# Engineering an antibody Fv against FepC

The target is the ferric enterobactin transport ATP-binding protein FepC from Paenibacillus sp. UNCCL117.

Target sequence: MALAQQTDILLLDEPTTYLDISYQIEILDLLTDLNRRRGTTIVMVLHDINLSARYADYIFALRKGKLIAQGSPDQVITSELIDTVFGLDCQVIKDPVSHSPFIIPKGRHYVNA

Starting heavy chain (HC) and light chain (LC), each numbered sequentially: VH: QVQLQQPGAELVKPGASVKMSCKASGYISPLDAFTWVKQRPGQGLEWIGDILYGTGKTNYNEKFKSKATLTVDTSSSTAYMQLRSLTSEDSAVYYCARRDVIGYLGGGDYDYWGQGTSVTVSS VL: DIVLTQSPVSLAVSLGQRATISCRASESLSGSLSSRLYWYQQKPGQAPKLLIYRASNLQSGIPARFSGSGSRTDFTLTIHPVEADDVATYYCQQQRSLPFTFGGGTKLEIK

In silico complex, binder last:
Amino acid sequence: MALAQQTDILLLDEPTTYLDISYQIEILDLLTDLNRRRGTTIVMVLHDINLSARYADYIFALRKGKLIAQGSPDQVITSELIDTVFGLDCQVIKDPVSHSPFIIPKGRHYVNA
Amino acid sequence: QVQLQQPGAELVKPGASVKMSCKASGYISPLDAFTWVKQRPGQGLEWIGDILYGTGKTNYNEKFKSKATLTVDTSSSTAYMQLRSLTSEDSAVYYCARRDVIGYLGGGDYDYWGQGTSVTVSS
Amino acid sequence: DIVLTQSPVSLAVSLGQRATISCRASESLSGSLSSRLYWYQQKPGQAPKLLIYRASNLQSGIPARFSGSGSRTDFTLTIHPVEADDVATYYCQQQRSLPFTFGGGTKLEIK
């Protein structure tokens, strides 16, 4: 009984879905603080690719329940993988704030400059 | 173990405001929220909104956004709800509860409720 | 807004028998790993009490005779065997999308 809390793991199912962006950032920052301060391992499901790239240390990319790729954000967030997993044509740049990969979707309203 | 203390009753006049408290007697995580729920006599439950304890960030039901203001005072472990421009439609019991806003899967959700504040708006 | 429709509005059940309460959502409540549907018990003059979280998980301290099932839009609270202490109103709530909403409630009485 005594040491059930020695290794803390949190499993979160879409902890930021349907929240406005400022609220999402506050939650993700607090989760980051928990990881840094207590060493808590946090495993979460996120559907926002850019937030996942910014906040995750390691990513598992799945399509129809099948693992397609895994690794650091830099290794996983590529234009090829995003097209494969989400069917989305995109450009990947370096986020000017976090320096993590950042996707720019080319959706049907895209205008070539 | 968390207990939430709310004042039992408030009698107020139409057009006035009321500010009610919800005081926690135990530990509140920065990732917890104080949530507020309305129940009119003989009626069901309506979600008003919540406030993230660690940051004071709020979510409101749009129906209540012009009616209610949620705040927290972390130095006293107390959440507040102010209702303004009171009408007879605001006569209800108002509950506060502590809720895990992140949907934790690794254990049970905590859901501690206050016993409610009965607000009566009478002319 | 997601509308939750509970049925029946009220029911009377003999002690020791099974009570079944339905909650139907106007939209899917499925998340990636779980359904965001909650069941509460409320006795007169008391605050609601959480019974079941995320559709099927029994809250700590709640007797095993309470159970939840269902997915997507159709959910069920089952009480078996029904005891005298179970006289209350039961509410479902969704926490899938804002604003969070409650069902209209189901009153349980002993026949």
């Amino acid at each position: 009984m005594a040491l059930a809390q020695q290794t803390d793991i949190l499993l979160l199912d879409e902890p930021t879905t349907y929240l406005d962006i400022s609220y999402q950032i506050e939650i993700l920052d607090l989760l980051t603080d928990l990881n840094r301060r207590r060493g808590t391992t946090i495993v979460m499901v996120l559907h926002d690719i850019n937030l996942s790239a910014r906040y995750a240390d390691y990513i598992f990319a799945l399509r129809k329940g099948k693992l397609i790729a895994q690794g650091s954000p830099d290794q996983v967030i590529t234009s090829e993988l995003i097209d494969t997993v989400f069917g989305l044509d995109c450009q990947v740049i370096k986020d000017p704030v976090s320096h993590s990969p950042f996707i720019i979707p080319k959706g049907r309203h895209y205008v070539n400059a | 173990q968390v207990q939430l203390q709310q004042p039992g009753a408030e009698l107020v006049k139409p057009g006035a405001s009321v500010k009610m408290s919800c005081k926690a007697s135990g530990y509140i995580s920065p990732l917890d929220a104080f949530t507020w729920v309305k129940q009119r006599p003989g009626q069901g439950l309506e979600w008003i909104g919540d406030i993230l304890y660690g940051t004071g960030k709020t979510n409101y039901n749009e129906k209540f956004k012009s009616k209610a203001t949620l705040t927290v005072d972390t130095s006293s472990s107390t959440a507040y709800m102010q209702l303004r421009s009171l009408t007879s439609e605001d006569s209800a019991v108002y509950y506060c509860a502590r809720r895990d806003v992140i949907g934790y899967l690794g254990g049970g959700d905590y859901d501690y409720w206050g016993q409610g504040t009965s607000v009566t708006v009478s002319s | 807004d997601i509308v939750l429709t509970q049925s029946p509005v009220s029911l009377a059940v003999s002690l020791g028998q099974r009570a079944t309460i339905s909650c139907r959502a106007s939209e899917s409540l499925s998340g990636s790993l779980s359904s965001r549907l909650y069941w509460y018990q409320q006795k007169p003059g008391q605050a609601p009490k959480l019974l079941i979280y995320r559709a099927s998980n029994l809250q700590s301290g709640i007797p095993a005779r309470f159970s939840g099932s269902g997915s997507r839009t159709d959910f069920t609270l089952t009480i078996h065997p029904v005891e005298a202490d179970d006289v209350a109103t039961y509410y479902c709530q969704q926490q899938r999308s804002l604003p969070f909403t409650f069902g209209g409630g189901t009153k349980l009485e002993i026949k």

All structures and binding outcomes here are computer predictions, based on a model's assessment of the interface rather than on measurement.

## The CDR-H2 and CDR-H3 contacts

Round 1 combines HC Y27F, T55D and Y104K with LC G31L, and the modelled interaction gets weaker. In the starting design, HC Thr55 rests against Glu26 on a target helix, so an aspartate there may introduce charge repulsion. The variant cannot be placed reliably on the target, which leaves that explanation tentative. The starting design remains the current lead.

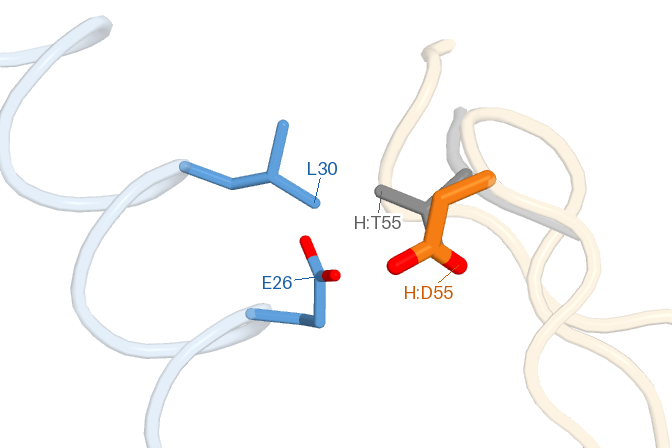
HC T55D is overlaid on the earlier pose, with the old side chain gray, the new one orange, and target Glu26 and Leu30 blue. Dashes in these pictures mark polar contacts in a single prediction; the text follows the consensus of the predictions, so the two can differ.

Round 2 combines HC I102V and Y104R with LC G31L, and the modelled interaction becomes much stronger. HC Val102 keeps the isoleucine's contacts with target Leu12 and Pro15 and adds target Leu31, suggesting a better fit in this hydrophobic patch. HC Arg104 lies against target Leu10, as the tyrosine does. Where LC Gly31 only grazes the target, leucine packs against its Asp13, Glu14 and Thr17. These gains apparently outweigh losing the salt bridge from LC Arg96 to target Glu14 and the contact between LC Ser97 and target Tyr18. All three replacements carry forward.

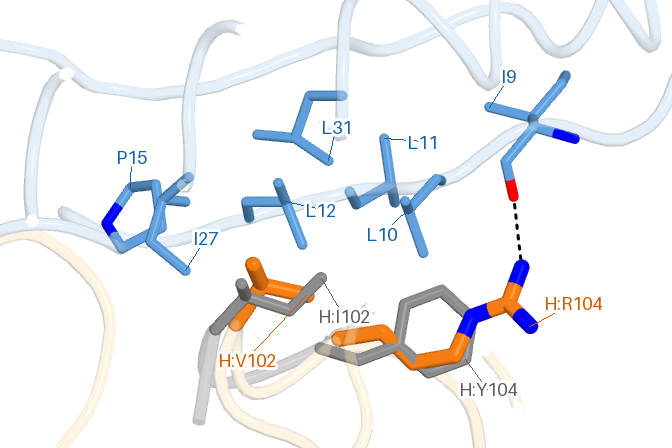
HC I102V and Y104R are shown with target Leu10, Leu12, Pro15 and Leu31.

## CDR-L1 and its neighbours

Round 3 introduces HC T58L and V102A with LC S32Y and R96L, leaving the modelled interaction much weaker. In the current lead, LC Ser32 hydrogen-bonds to target Glu14 and His47, and through its backbone to target Asp13 and Glu14. Tyrosine may be too bulky for this site, while HC Ala102 would offer the hydrophobic patch less surface. No dependable pose is available to check either idea.

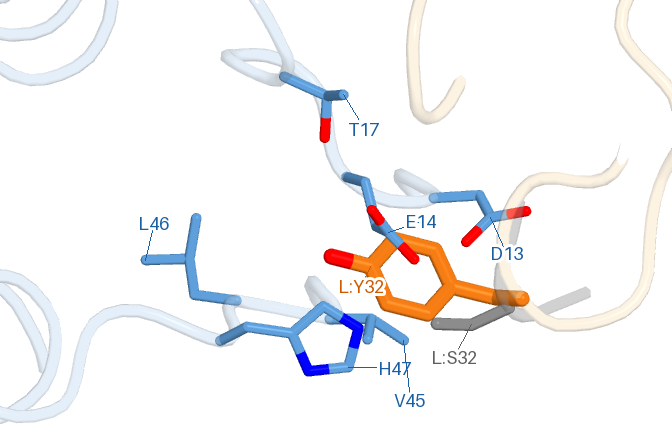
LC S32Y is overlaid on the earlier pose beside target Asp13, Glu14, Val45 and His47.

With HC L31I and T55V plus LC L31I and L33S, round 4 sharply weakens the modelled interaction. Valine cannot make the hydrogen bond that HC Thr55 now forms with target Glu26. Serine, likewise, lacks the hydrocarbon that LC Leu33 lays against target Asp13 and Val45. Either loss could matter, although the variant's placement is uncertain.

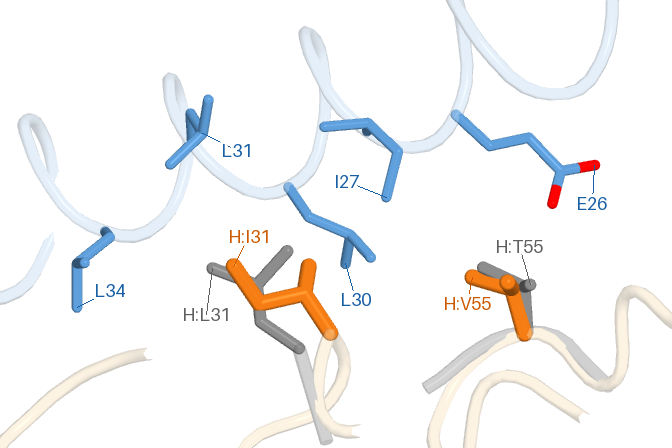
HC L31I and T55V are overlaid on the earlier pose near target Glu26, Leu30 and Leu31.

Round 5 introduces HC D32E and G108S with LC S32T and L98P, and the modelled interaction gets stronger. LC Thr32 retains a hydroxyl and the serine's hydrogen bonds, and still packs against target Val45, though no longer against Glu14. LC Pro98 settles against target Leu19, which the leucine only brushes. LC Ser97 regains target Tyr18, while HC Leu52 loses target Ile27. Neither HC replacement makes a lasting target contact, so the gain plausibly comes from the light chain, but no single change can be credited. All four join the current lead.

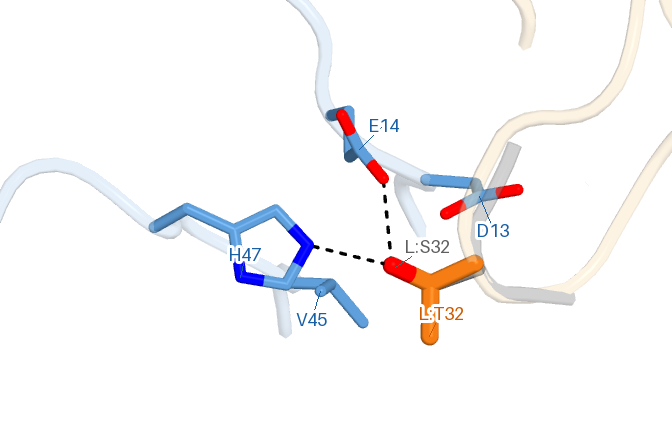
LC S32T is shown with target Asp13, Glu14, Val45 and His47.

## The patch around target Leu12 and Pro15

In round 6, HC V102R accompanies LC L31G, R96Q and P98K, and the modelled interaction is far weaker. Arginine would bring a long, charged side chain into the nonpolar site of HC Val102. The LC replacements also alter residues that pack against target Asp13, Glu14, Tyr18 and Leu19. With no trustworthy pose, the new contacts are unknown.

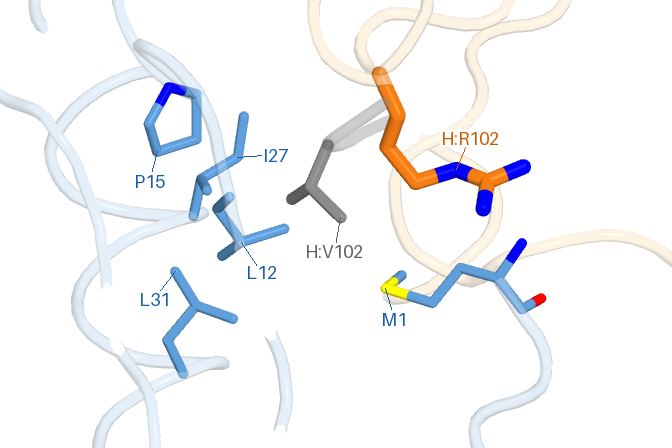
HC V102R is shown with target Leu12, Pro15, Ile27 and Leu31.

Round 7 tests HC V102L with LC L31G, T32S and R36K; the modelled interaction weakens greatly. HC Leu102 loses target Pro15, neighbouring HC Val101 loses target Ile27, and LC Gly31 scarcely reaches target Asp13 and Glu14. LC Ser32 and Lys36 preserve their positions' hydrogen bonds, and the salt bridge from LC Arg96 to target Glu14 returns. Together with round 2, this suggests that packing counts for more here than that salt bridge.

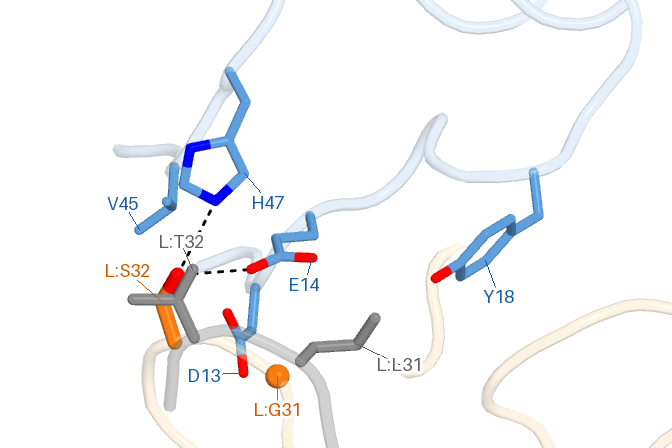
LC T32S and L31G are shown with target Asp13, Glu14, Val45 and His47.

HC L31V, T58M and V102L with LC R96W make up round 8, which gives a much weaker modelled interaction. Shortening HC Leu31 could withdraw it from target Leu30 and Leu31, and leucine at HC 102 may again fit less well than valine. These are inferences from the current lead, because the variant has no reliable pose.

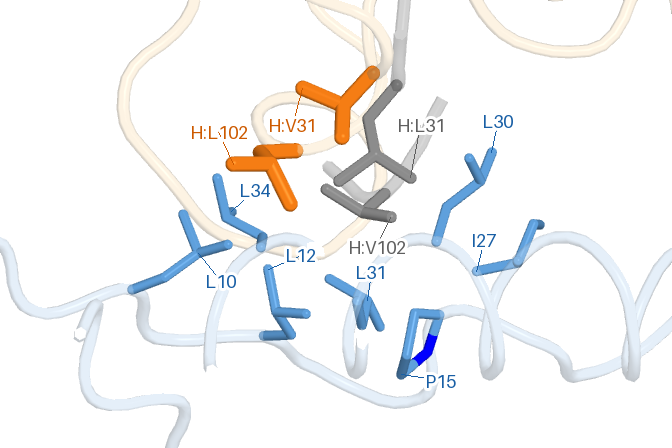
HC V102L and L31V are overlaid on the earlier pose near target Leu12, Pro15, Leu30 and Leu31.

## The Leu11 strand and the Tyr18 loop of the target

Round 9 brings together HC L105F and LC L33T and R96K, and the modelled interaction becomes far weaker. HC Phe105 keeps the backbone hydrogen bond and packing with target Leu11 but loses target Asp13. LC Thr33 gains a hydrogen bond to that aspartate while giving up the leucine's packing against it and target Val45. LC Lys96 still meets target Tyr18. The added polar contact seems a poor exchange for the lost packing.

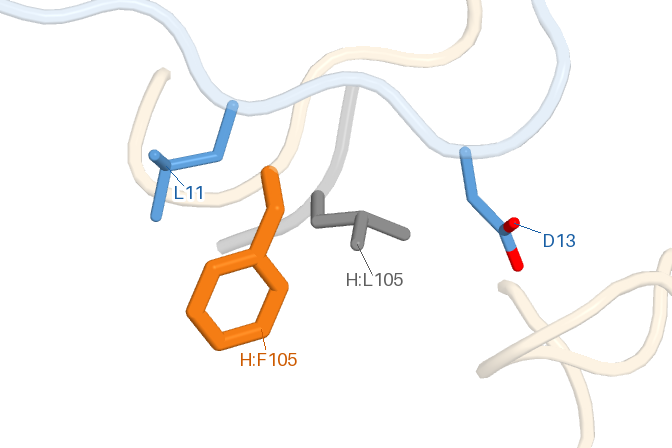
HC L105F is shown with target Leu11 and Asp13.

Round 10 makes the replacements HC L52I and N59S and LC L31R and R96Y, weakening the modelled interaction. LC Arg31 hydrogen-bonds to the backbone of target Glu14, and LC Tyr96 to target Tyr18. However, LC Arg31 stops packing against target Asp13, HC Ile52 loses target Leu30, and HC Ser59 only skims target Tyr23. Again, new hydrogen bonds appear not to compensate.

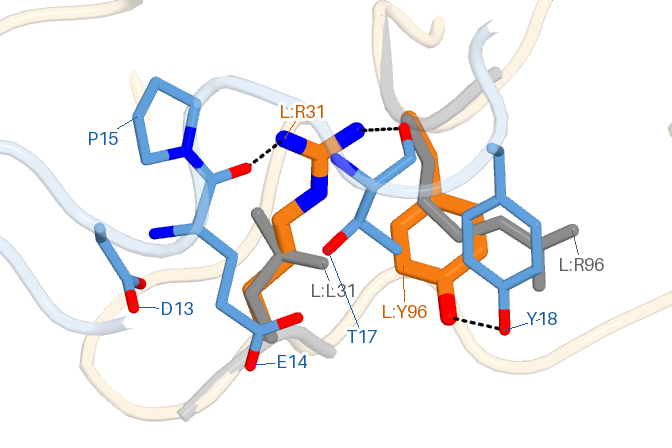
LC L31R and R96Y are shown with target Asp13, Glu14 and Tyr18.

For round 11, HC L105S joins LC T32S, R36Y and R96K, and the modelled interaction is much weaker. The antibody adopts a different pose. HC Ser105 hydrogen-bonds to target Glu26, LC Ser32 and Tyr36 bond to target Asp33, and LC Lys96 leaves target Tyr18. Removing HC Leu105 and LC Arg36, which both engage the target strand at Asp13, may undermine the original arrangement.

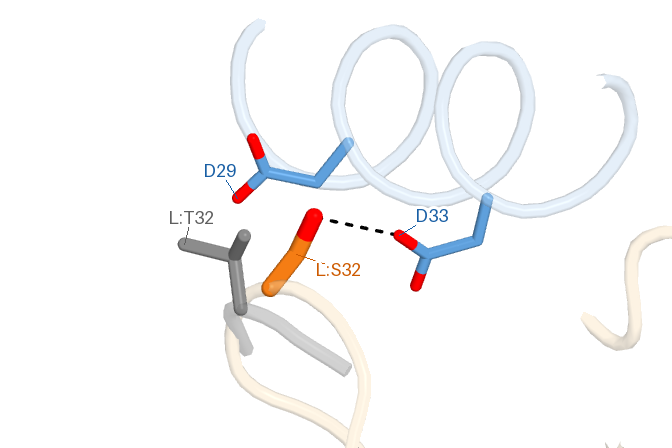
LC T32S is shown near target Asp29 and Asp33, with the old binder overlaid on the new pose.

## Around target Asp13

Round 12 tests HC Y27D and L105I with LC S34D, and the modelled interaction weakens. HC Asp27 makes no stable target contact, and HC Ile105 preserves the leucine's contacts. LC Asp34, however, trades the serine's side-chain hydrogen bond to target Asp13 for a negative charge close to that carboxylate. Repulsion probably contributes, as may the loss of contact between HC Val102 and target Leu31.

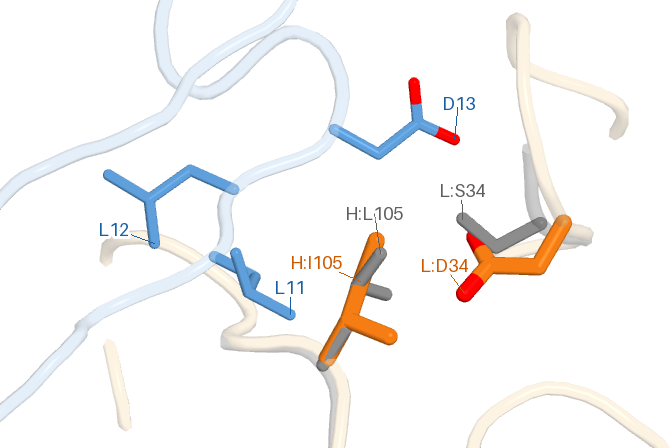
HC L105I and LC S34D are shown with target Leu11, Leu12 and Asp13.

HC L52A and L105M with LC P98T give a weaker modelled interaction in round 13. HC Met105 maintains the strand contacts, but the short HC Ala52 no longer reaches target Leu30, and LC Thr98 meets target Tyr18 instead of Leu19. HC Thr55, Asn59 and Val102 also lose packing against target Leu30, Tyr23 and Leu31, respectively. A looser fit along the helix is a likely explanation.

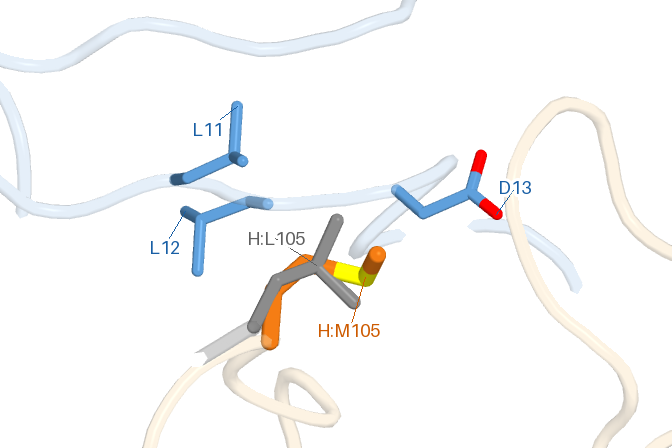
HC L105M is shown with target Leu11, Leu12 and Asp13.

Round 14 combines HC V102I and R104Q with LC S34K, and the modelled interaction gets much weaker. Both HC positions keep their partners, so their contacts do not explain the result. LC Lys34 could complement the charge of target Asp13, yet it retains only the backbone hydrogen bond. Nearby, LC Leu33 loses target Val45 and LC Arg36 loses its bond to the Asp13 backbone, suggesting that the long side chain disturbs the loop.

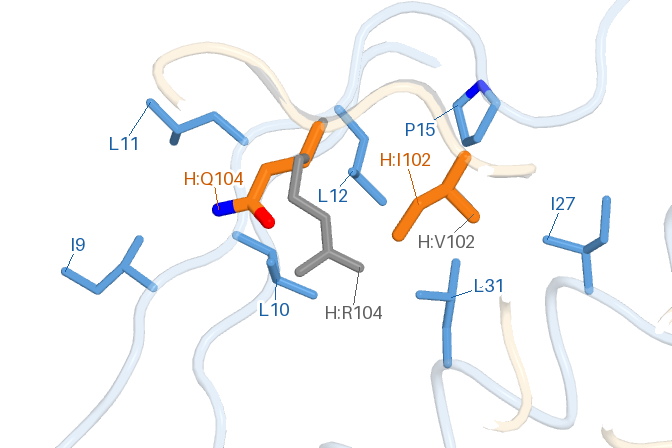
HC V102I and R104Q are shown with target Leu10, Leu12, Pro15 and Leu31.

In round 15, LC L31P, S34Q and S97T make the modelled interaction far weaker. LC Gln34 loses the serine's hydrogen bonds and hardly meets target Asp13. LC Pro31 loses target Glu14 and LC Leu33 loses target Val45, while LC Thr97 stays against target Tyr18. As with aspartate and lysine, a larger residue at LC 34 seems to fit poorly, although the proline may also reshape the loop.

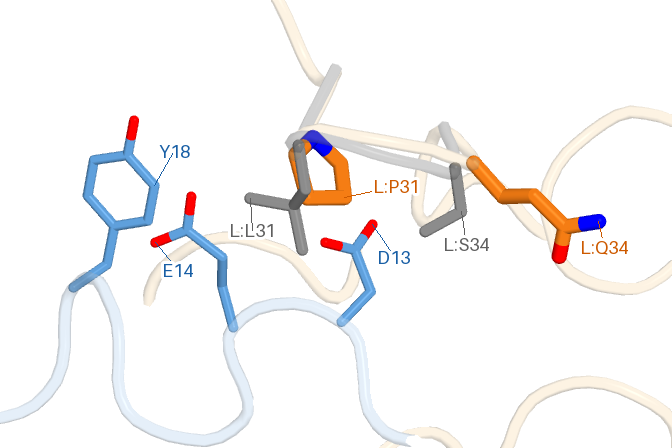
LC L31P and S34Q are shown with target Asp13, Glu14 and Tyr18.

## The whole interface

The best design is that of round 5, carrying HC D32E, I102V, Y104R and G108S with LC G31L, S32T and L98P. Its modelled interaction is much stronger than the starting design's, and its interface is predicted with moderate confidence.

Final sequences: VH: QVQLQQPGAELVKPGASVKMSCKASGYISPLEAFTWVKQRPGQGLEWIGDILYGTGKTNYNEKFKSKATLTVDTSSSTAYMQLRSLTSEDSAVYYCARRDVVGRLGGSDYDYWGQGTSVTVSS VL: DIVLTQSPVSLAVSLGQRATISCRASESLSLTLSSRLYWYQQKPGQAPKLLIYRASNLQSGIPARFSGSGSRTDFTLTIHPVEADDVATYYCQQQRSPPFTFGGGTKLEIK

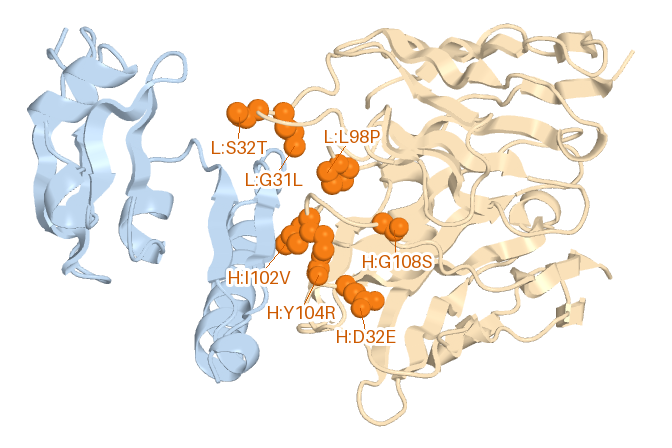
The final complex is shown with the target pale blue, the binder pale orange, and side chains that differ from the start as orange spheres.

Because every round changes several residues, preferences at single positions are inferred. Around target Asp13 and Glu14, the predictions favor small hydroxyl side chains, LC Thr32 and Ser34, interleaved with leucines at LC 31 and 33 and supported by LC Arg36. Along the same target strand, they favor HC Leu105 against Leu11 and the compact HC Val102 between Leu12, Pro15 and Leu31, with HC Arg104 against Leu10.

On the target helix, the favored arrangement has leucines at HC 31 and 52, a hydroxyl at HC 55 for target Glu26, and HC Lys57 and Asn59 against target Tyr23. LC Arg96, Ser97 and Pro98 cover target Tyr18 and Leu19.

The predictions argue against larger or charged residues at LC 34, small polar ones at LC 33, and a change of size or charge at HC 102. More generally, they disfavor giving up close packing for an extra hydrogen bond or salt bridge.